# Antibody variants against a DNA-binding helix-turn-helix protein

The target is a DNA-binding helix-turn-helix protein from Enterobacterales.

Target sequence: MLFRKSKHLICKVMLNMLSIFFIDGATMLPVRLKIARLRANLTQEKLGVLAGIEEATARSRISQYESGIHRPTFEMMCAFARVLNVPECYFYTVDDDFAEAVLDLYSRWESKS

Starting Fv, with heavy (HC) and light (LC) chains each numbered sequentially: VH: QVQLQESGPGLVKPSETLSLTCTVSGFSVSGRNLHWVRQAPGKGLEWLGVIKKDGTTNYNTPFTSRLTISVDTSKNQFSLKLSSVTAADTAVYYCARETQQAIEHWGQGTLVTVSS VL: EIVLTQSPDFQSVTPKEKVTITCRASQSVDTLLHWYQQKPDQSPKLLIKHAQFPASGIPSRFSGSGSGTDFTLTINSLEAEDAATYYCQQNNSSPWTFGQGTKLEIK

Here is the predicted structure of the unmutated complex.
């Protein structure tokens, strides 16, 4: 089971951050969204539009998410994951090397289909 | 533990080819973007180029005709070849790995001296 | 090519003081600007990635800010071990470029 093997990794870190730092729920890492968008060669406006954000506010909304000013809903992060072709957990992976490993695994998973 | 280690001759004659190998451990060379950076004695850092995980390369402009970066996946190594060297190519050469579009892992560096 | 100009080139600083180093890009690099620390005879060490995000294990006294063309690295309470040369680096466009460096010494 995934959570049984990862008790010290994802779940423990997220729960501790919620408890210790007074974070109102789990938060995505803004840098993950920005990197995935740049790798997809999308502008902030284009990403927002493809994810279902109104064109008039798309650029500013994505800019605010990427700077950490505003937190997107989980439903919005799922839309970004679909547009950017990354797994949703990528946005919440704190360790940079593990985040790359997650993308490597996801890529191999996708190529089997 | 991610590690990178440069190896190669410390002395190269002018007009010859400088050749360095980076041996890596803790990751596969085929899974990450891999960089070479150099630093002339007492000077700043200079980016030389990258070989991306998709096999494409991108070189700094002054080096496009002289530089080759390549990967040997069977040995888990990547290499640098710089042809037609001069004294201006004397530097500490670093191999490095990019993670999430930042260079987070560096080799210890190796000094290469170009001298007659 | 994007030129990164750091200021100052050199600074001698008293421990516990606040230090500010600036990096100006010749054209916008968005937030694709990173800061490295290099001590004598050592490899560079990533301090701040993507303008504002500390790398793993970096002390909280280091912070970064900025976007576009103007960036700042701040050391809020300088420690003796922070004596080093600091470089900014951009990867918004190829070629990747470094600033000329800022050397900090302890008084």

Every structure and outcome here is computed rather than measured.

## The acidic helix and the surface around target Val31

Q: HC Arg97 forms a salt bridge with target Asp97, and HC Gly31 grazes target Asp104. Claim: HC G31D with HC R97E improves predicted binding. Agree or disagree?

A: Disagree; predicted binding is worse, so the starting design remains the parent, our best so far. The mutant cannot be placed reliably on the target. A likely cause is that HC Glu97 turns an attraction into repulsion between two acids.

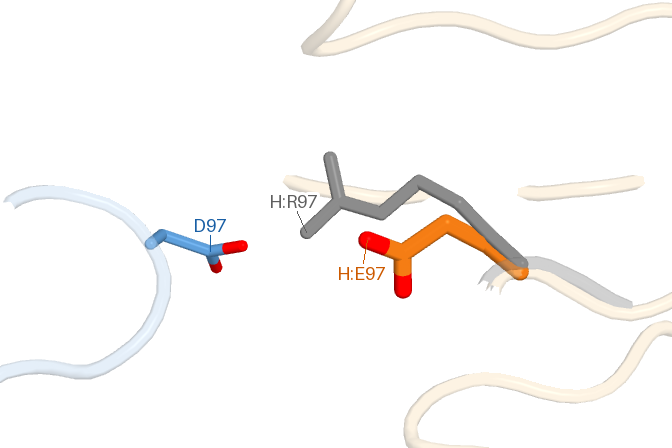
HC R97E, overlaid on the parent's pose beside target Asp97, with the old side chain gray, the new one orange and the target blue. In every panel, a dashed line is a polar contact in that particular model; the text goes by what most predictions agree on, which may be fewer bonds.

Q: LC Phe53 rests against target Val31. What would you expect LC F53E to do to binding, if anything?

A: Weaken it, the prediction says, and the parent stays. No dependable complex emerges. Glutamate probably makes a poor substitute for an aromatic ring here, since covering valine would cost its charge contact with water.

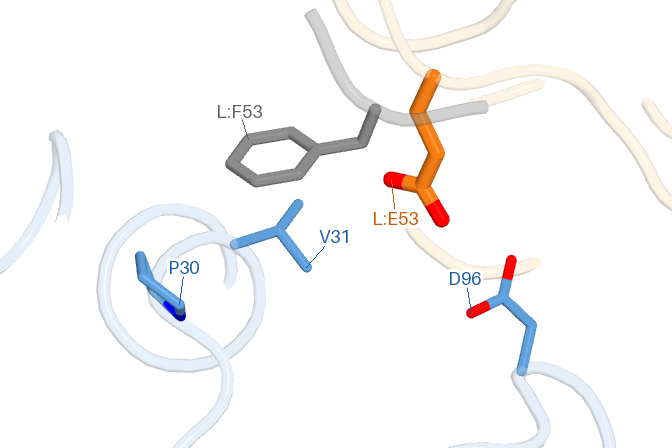
LC F53E with target Pro30, Val31 and Asp96.

Q: HC Gly31 hardly reaches target Asp104, while LC Leu32 lies against target Leu38. Is HC G31R with LC L32N bad news for binding?

A: No, it is predicted to be good news, and this mutant becomes the parent. LC Asn32 hydrogen-bonds to target Lys34, plausibly a better match than the old hydrophobic contact. HC Arg31 sits near the like charge of target Arg108, and HC Glu104 now nears target Asp97. Neither substitution can take sole credit.

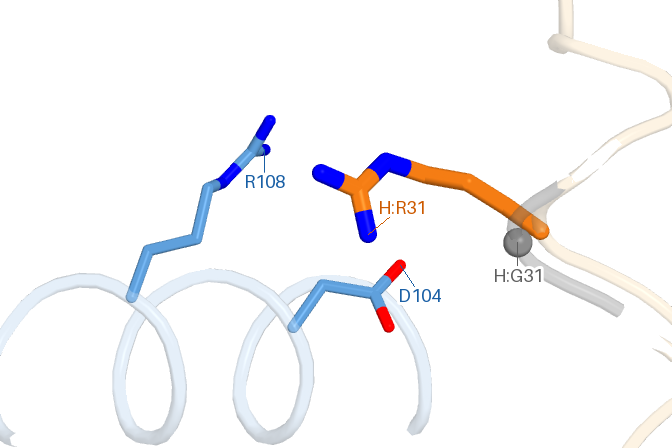
HC G31R with target Asp104 and Arg108.

## CDR-H3 and the surrounding loops

Q: HC Thr99 touches target Asp96 and Asp97, and HC Gln101 touches target Ile35. Suppose we claim that HC T99N with HC Q101W improves predicted binding. Do you agree?

A: Disagree; it is predicted to bind far worse, and we keep the parent. With no trustworthy structure, we can only suspect that tryptophan is too bulky or that asparagine disturbs the loop.

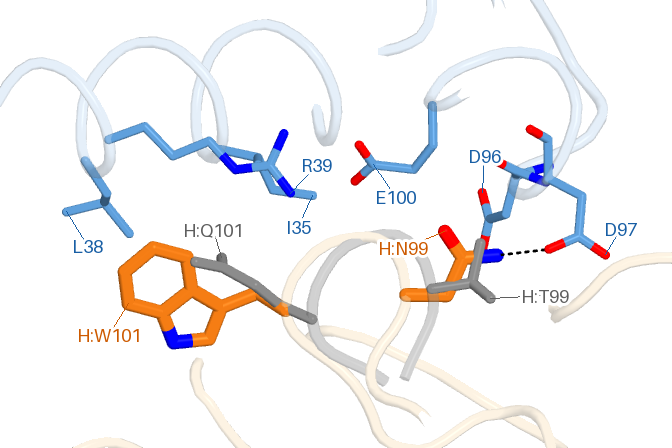
HC T99N and Q101W with target Ile35, Leu38, Arg39, Asp96, Asp97 and Glu100.

Q: HC Gln100 hydrogen-bonds to target Arg32, Tyr90 and Glu100, and LC Thr31 to target Lys34. What do you expect from HC Q100Y with LC T31D?

A: Much weaker predicted binding, so both are dropped. The antibody's position becomes uncertain. Glutamine's amide both donates and accepts hydrogen bonds, in a geometry that tyrosine probably cannot copy, though the LC substitution may also contribute.

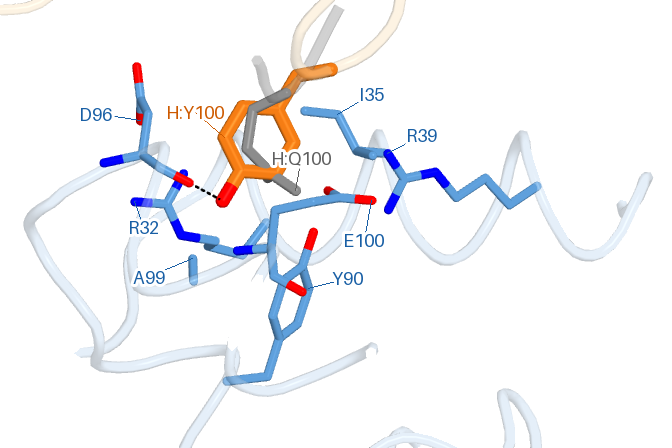
HC Q100Y among target Arg32, Ile35, Tyr90, Asp96 and Glu100.

Q: HC Glu104 touches target Asp96 and lies near target Asp97, all three negatively charged. Would HC E104R be bad news?

A: Neither bad nor good: predicted binding is about equal, and the parent stays. HC Arg104 only brushes the two aspartates. Opposite charges look attractive, but no salt bridge forms, which may explain the lack of gain.

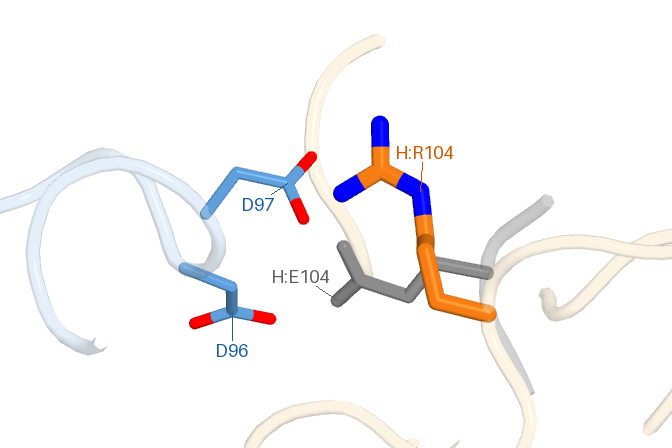
HC E104R with target Asp96 and Asp97.

Q: HC Arg32 lies against target Glu100 and pairs with target Asp104, while HC His105 hydrogen-bonds to target Asp97. Claim: HC R32Y with HC H105I makes a better predicted binder. Agree or disagree?

A: Disagree; modelled binding is worse, and neither is kept. HC Tyr32 still touches target Glu100 and adds a hydrogen bond to target Asp97. However, HC Ile105 makes no lasting contact, and HC Glu104 stops packing against target Asp96. Losing the histidine's bond is one plausible cost.

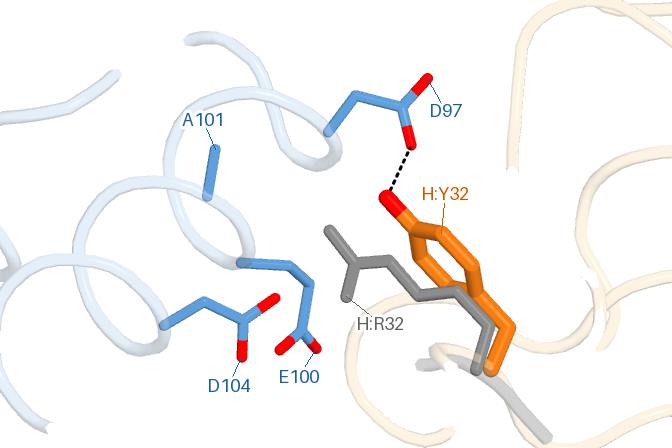
HC R32Y with target Asp97, Glu100, Ala101 and Asp104.

Q: HC Arg31 sits near target Arg108, and HC Gln100 bonds to target Arg32, Tyr90 and Glu100. How should HC R31G with HC Q100T affect binding?

A: It is predicted to weaken it greatly, so the parent stands. No convincing bound arrangement appears. Glycine merely restores the starting residue, so suspicion falls mainly on threonine, probably too short to reach glutamine's partners.

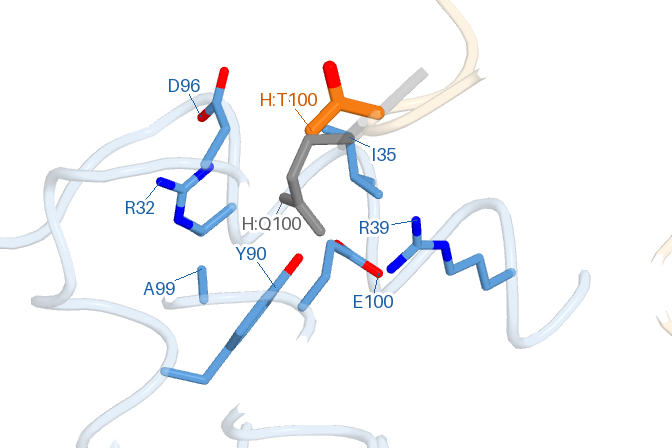
HC Q100T among target Arg32, Ile35, Tyr90, Asp96 and Glu100.

## The light-chain contacts and the heavy-chain loops

Q: LC Asn32 hydrogen-bonds to target Lys34, and LC Lys49, in the framework, forms a salt bridge with target Asp96. Does LC N32Y with LC K49A spell trouble?

A: Yes, predicted binding is far worse, and the pair is discarded. The model settles on no clear complex. Removing the amide and the positive charge together probably costs both polar links, in shares we cannot separate.

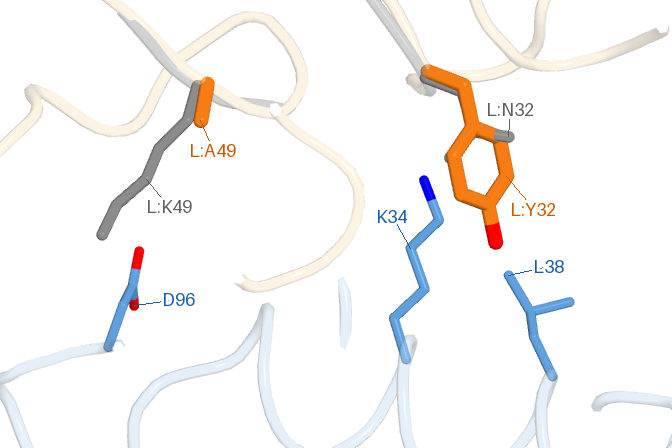
LC N32Y and K49A, overlaid on the parent's pose, with target Lys34, Leu38 and Asp96.

Q: In CDR-H2, HC Lys52 and HC Asp54 make no consistent contact with the target. Would you agree that HC K52Y with HC D54S improves predicted binding?

A: Disagree; it is predicted to be far worse, and the parent remains. The mutant has no reliable placement, and the contacts do not explain the loss. These residues might support the loop's shape.

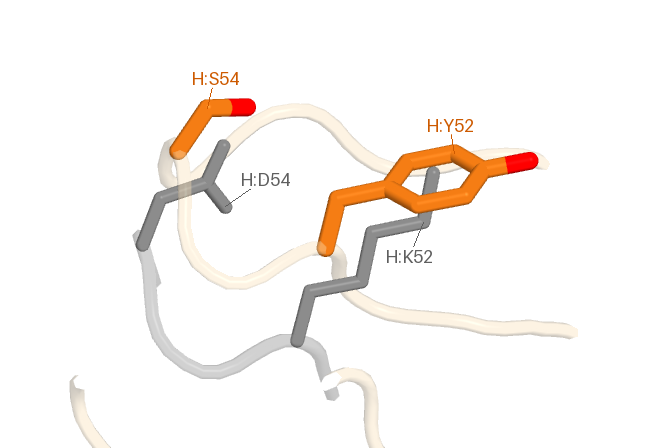
HC K52Y and D54S, with no target residue close enough to draw.

Q: HC Gln100 bonds to target Arg32, Tyr90 and Glu100, while LC Phe53 covers target Pro30 and Val31. What would you expect of HC Q100R with LC F53Y?

A: A large fall in predicted binding, so neither carries forward. The bound geometry is uncertain. Arginine would bring a longer, positive side chain toward target Arg32, a likely mismatch, although the new tyrosine hydroxyl may matter too.

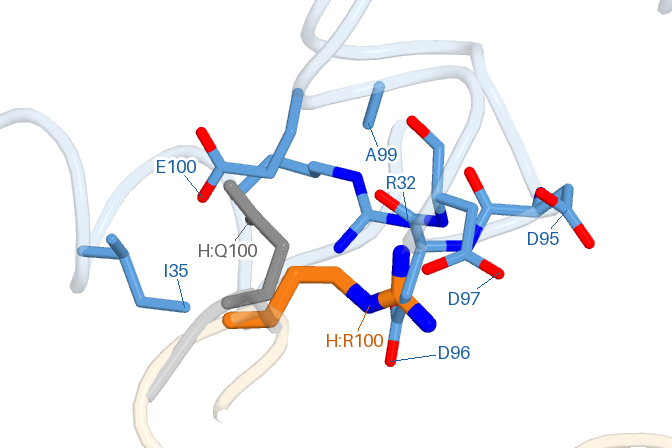
HC Q100R, overlaid on the parent's pose, with target Arg32, Ile35, Asp96 and Glu100.

## Along the acidic helix

Q: HC Arg32 contacts target Glu100 and forms a salt bridge with target Asp104; HC Glu104 sits beside target Asp96 and Asp97. Is HC R32F with HC E104L bad news?

A: No, predicted binding improves, and this is the new parent. HC Phe32 lies against target Glu100 without the salt bridge, HC Leu104 just skims target Asp96 and Asp97, and HC Arg31 is no longer near target Arg108. Less repulsion may help, but HC E104R also removed the acid without gain, so the phenyl ring or leucine's neutrality may matter.

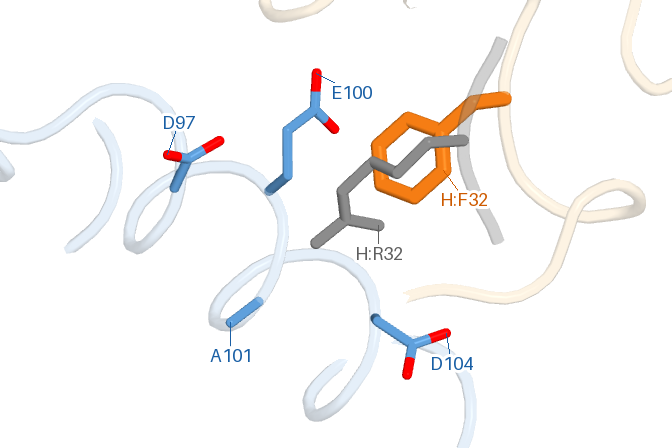
HC R32F with target Asp97, Glu100, Ala101 and Asp104.

Q: In this parent, HC Arg31 forms a salt bridge with target Asp104. Claim: HC R31E gives a better predicted binder. Agree or disagree?

A: Disagree; predicted binding is about equal, and arginine stays. HC Glu31 now faces the like charge of target Asp104 at no evident cost. Perhaps water screens the charges here, leaving the salt bridge worth little.

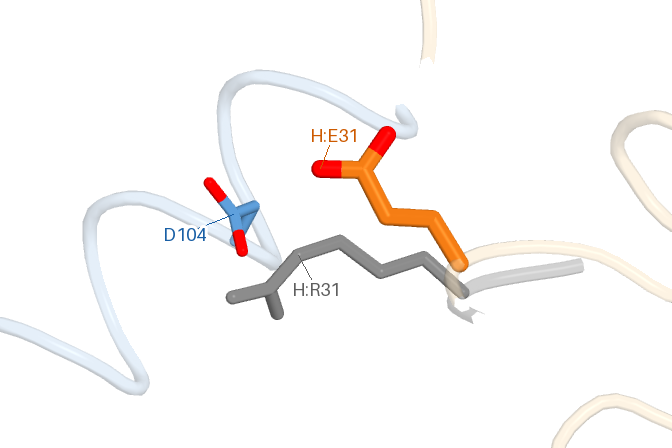
HC R31E with target Asp104.

## Around target Lys34, Ile35 and Asp96

Q: HC Gln101 touches target Ile35 and hydrogen-bonds to target Arg39. What, if anything, should HC Q101L do to binding?

A: Strengthen it, by prediction, and the mutant becomes the parent. HC Leu101 gives up the hydrogen bond but nestles against target Ile35, Leu38 and Arg39. This lone substitution suggests that hydrophobic packing suits that helix face better than an amide does. Elsewhere, HC Arg31 again approaches target Arg108.

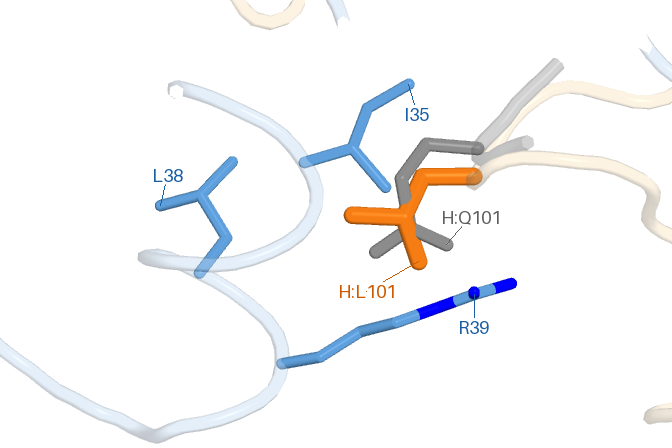
HC Q101L with target Ile35, Leu38 and Arg39.

Q: LC Asn32 bonds to target Lys34, and LC Ser56 grazes target Asp95. Would LC N32Y with LC S56N be bad news?

A: Yes, computed binding is far worse, and the parent holds. LC Tyr32 leans on target Leu38, and LC Asn56 gains a hydrogen bond to target Asp95. Yet target Lys34 loses its bonds with LC Asn32 and LC His50, plus a backbone hydrogen bond with LC Thr31, and HC Gln100 loses touch with target Ala99. The broken network around the lysine probably outweighs the gains.

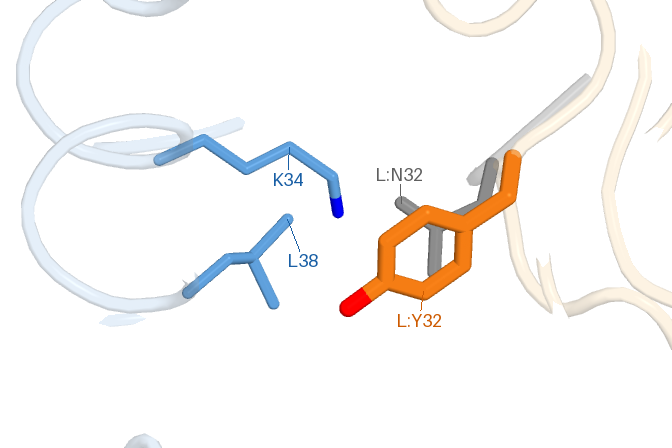
LC N32Y with target Lys34 and Leu38.

Q: HC Arg31 pairs with target Asp104 near target Arg108, and HC Thr99 rests on target Asp96. Claim: HC R31S with HC T99S improves predicted binding. Do you agree?

A: Disagree; it is predicted to bind worse, and both are dropped. HC Ser31 scarcely reaches target Asp104, while HC Ser99 trades the packing for a hydrogen bond to target Asp97. Since HC position 31 tolerates charge reversal, threonine's lost methyl group is the likelier cause.

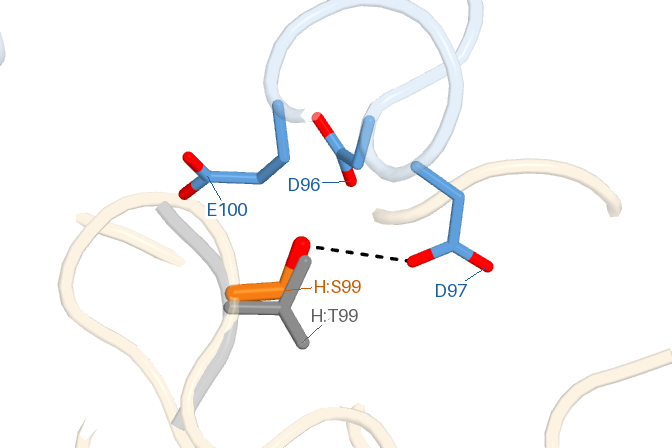
HC T99S with target Asp96, Asp97 and Glu100.

Q: HC Thr99 touches target Asp96, while LC His50 contacts target Val31 and Ile35 and bonds to target Lys34. What would you expect from HC T99H with LC H50Y?

A: Much weaker predicted binding, leaving the parent unchanged. No credible complex results. Both substitutions enlarge side chains already touching the target, so crowding at either is plausible.

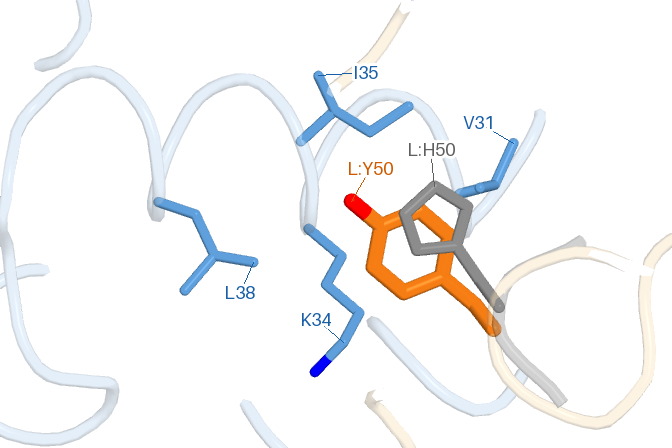
LC H50Y with target Val31, Lys34, Ile35 and Leu38.

## The whole interface

The best design is the parent established by HC Q101L, which also carries HC G31R, HC R32F, HC E104L and LC L32N. It is predicted to bind far better than the start, with a confidently modelled interface.

Final sequence: VH: QVQLQESGPGLVKPSETLSLTCTVSGFSVSRFNLHWVRQAPGKGLEWLGVIKKDGTTNYNTPFTSRLTISVDTSKNQFSLKLSSVTAADTAVYYCARETQLAILHWGQGTLVTVSS VL: EIVLTQSPDFQSVTPKEKVTITCRASQSVDTNLHWYQQKPDQSPKLLIKHAQFPASGIPSRFSGSGSGTDFTLTINSLEAEDAATYYCQQNNSSPWTFGQGTKLEIK

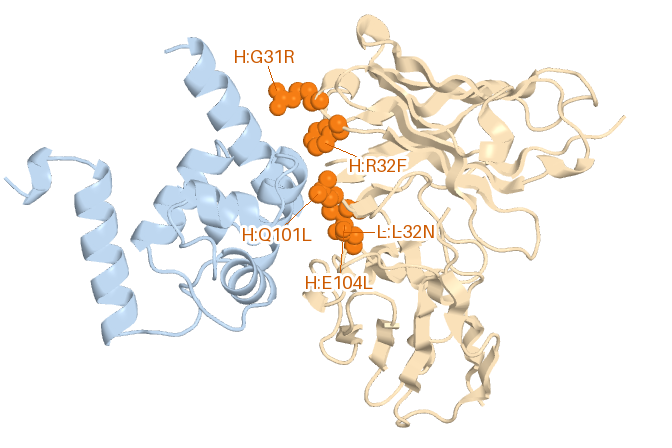
The final complex, with the target pale blue, the binder pale orange and side chains that differ from the start as orange spheres.

The predictions favor a polar center flanked by hydrophobic packing. HC Gln100 supplies the central hydrogen bonds to target Arg32, Tyr90 and Glu100. HC Leu101 covers target Ile35 and Leu38, and LC Phe53 covers target Pro30 and Val31; single substitutions support both nonpolar choices.

Evidence elsewhere comes mostly from paired substitutions and is less certain. Target Lys34 appears to want hydrogen-bonding partners such as LC Thr31, Asn32 and His50. Target Asp96 and Asp97 are met by positive LC Lys49 and HC Arg97, compact HC Thr99 and polar HC His105. Phenylalanine at HC 32 and leucine at HC 104 are favored together, while charge at HC 31 matters little.

The predictions argue against replacing HC Gln100, placing acids at HC 97 or LC 53, and adding bulky rings at LC 32, LC 50, HC 99 or HC 101. They also favor leaving HC Lys52 and Asp54 alone, even though neither steadily touches the target.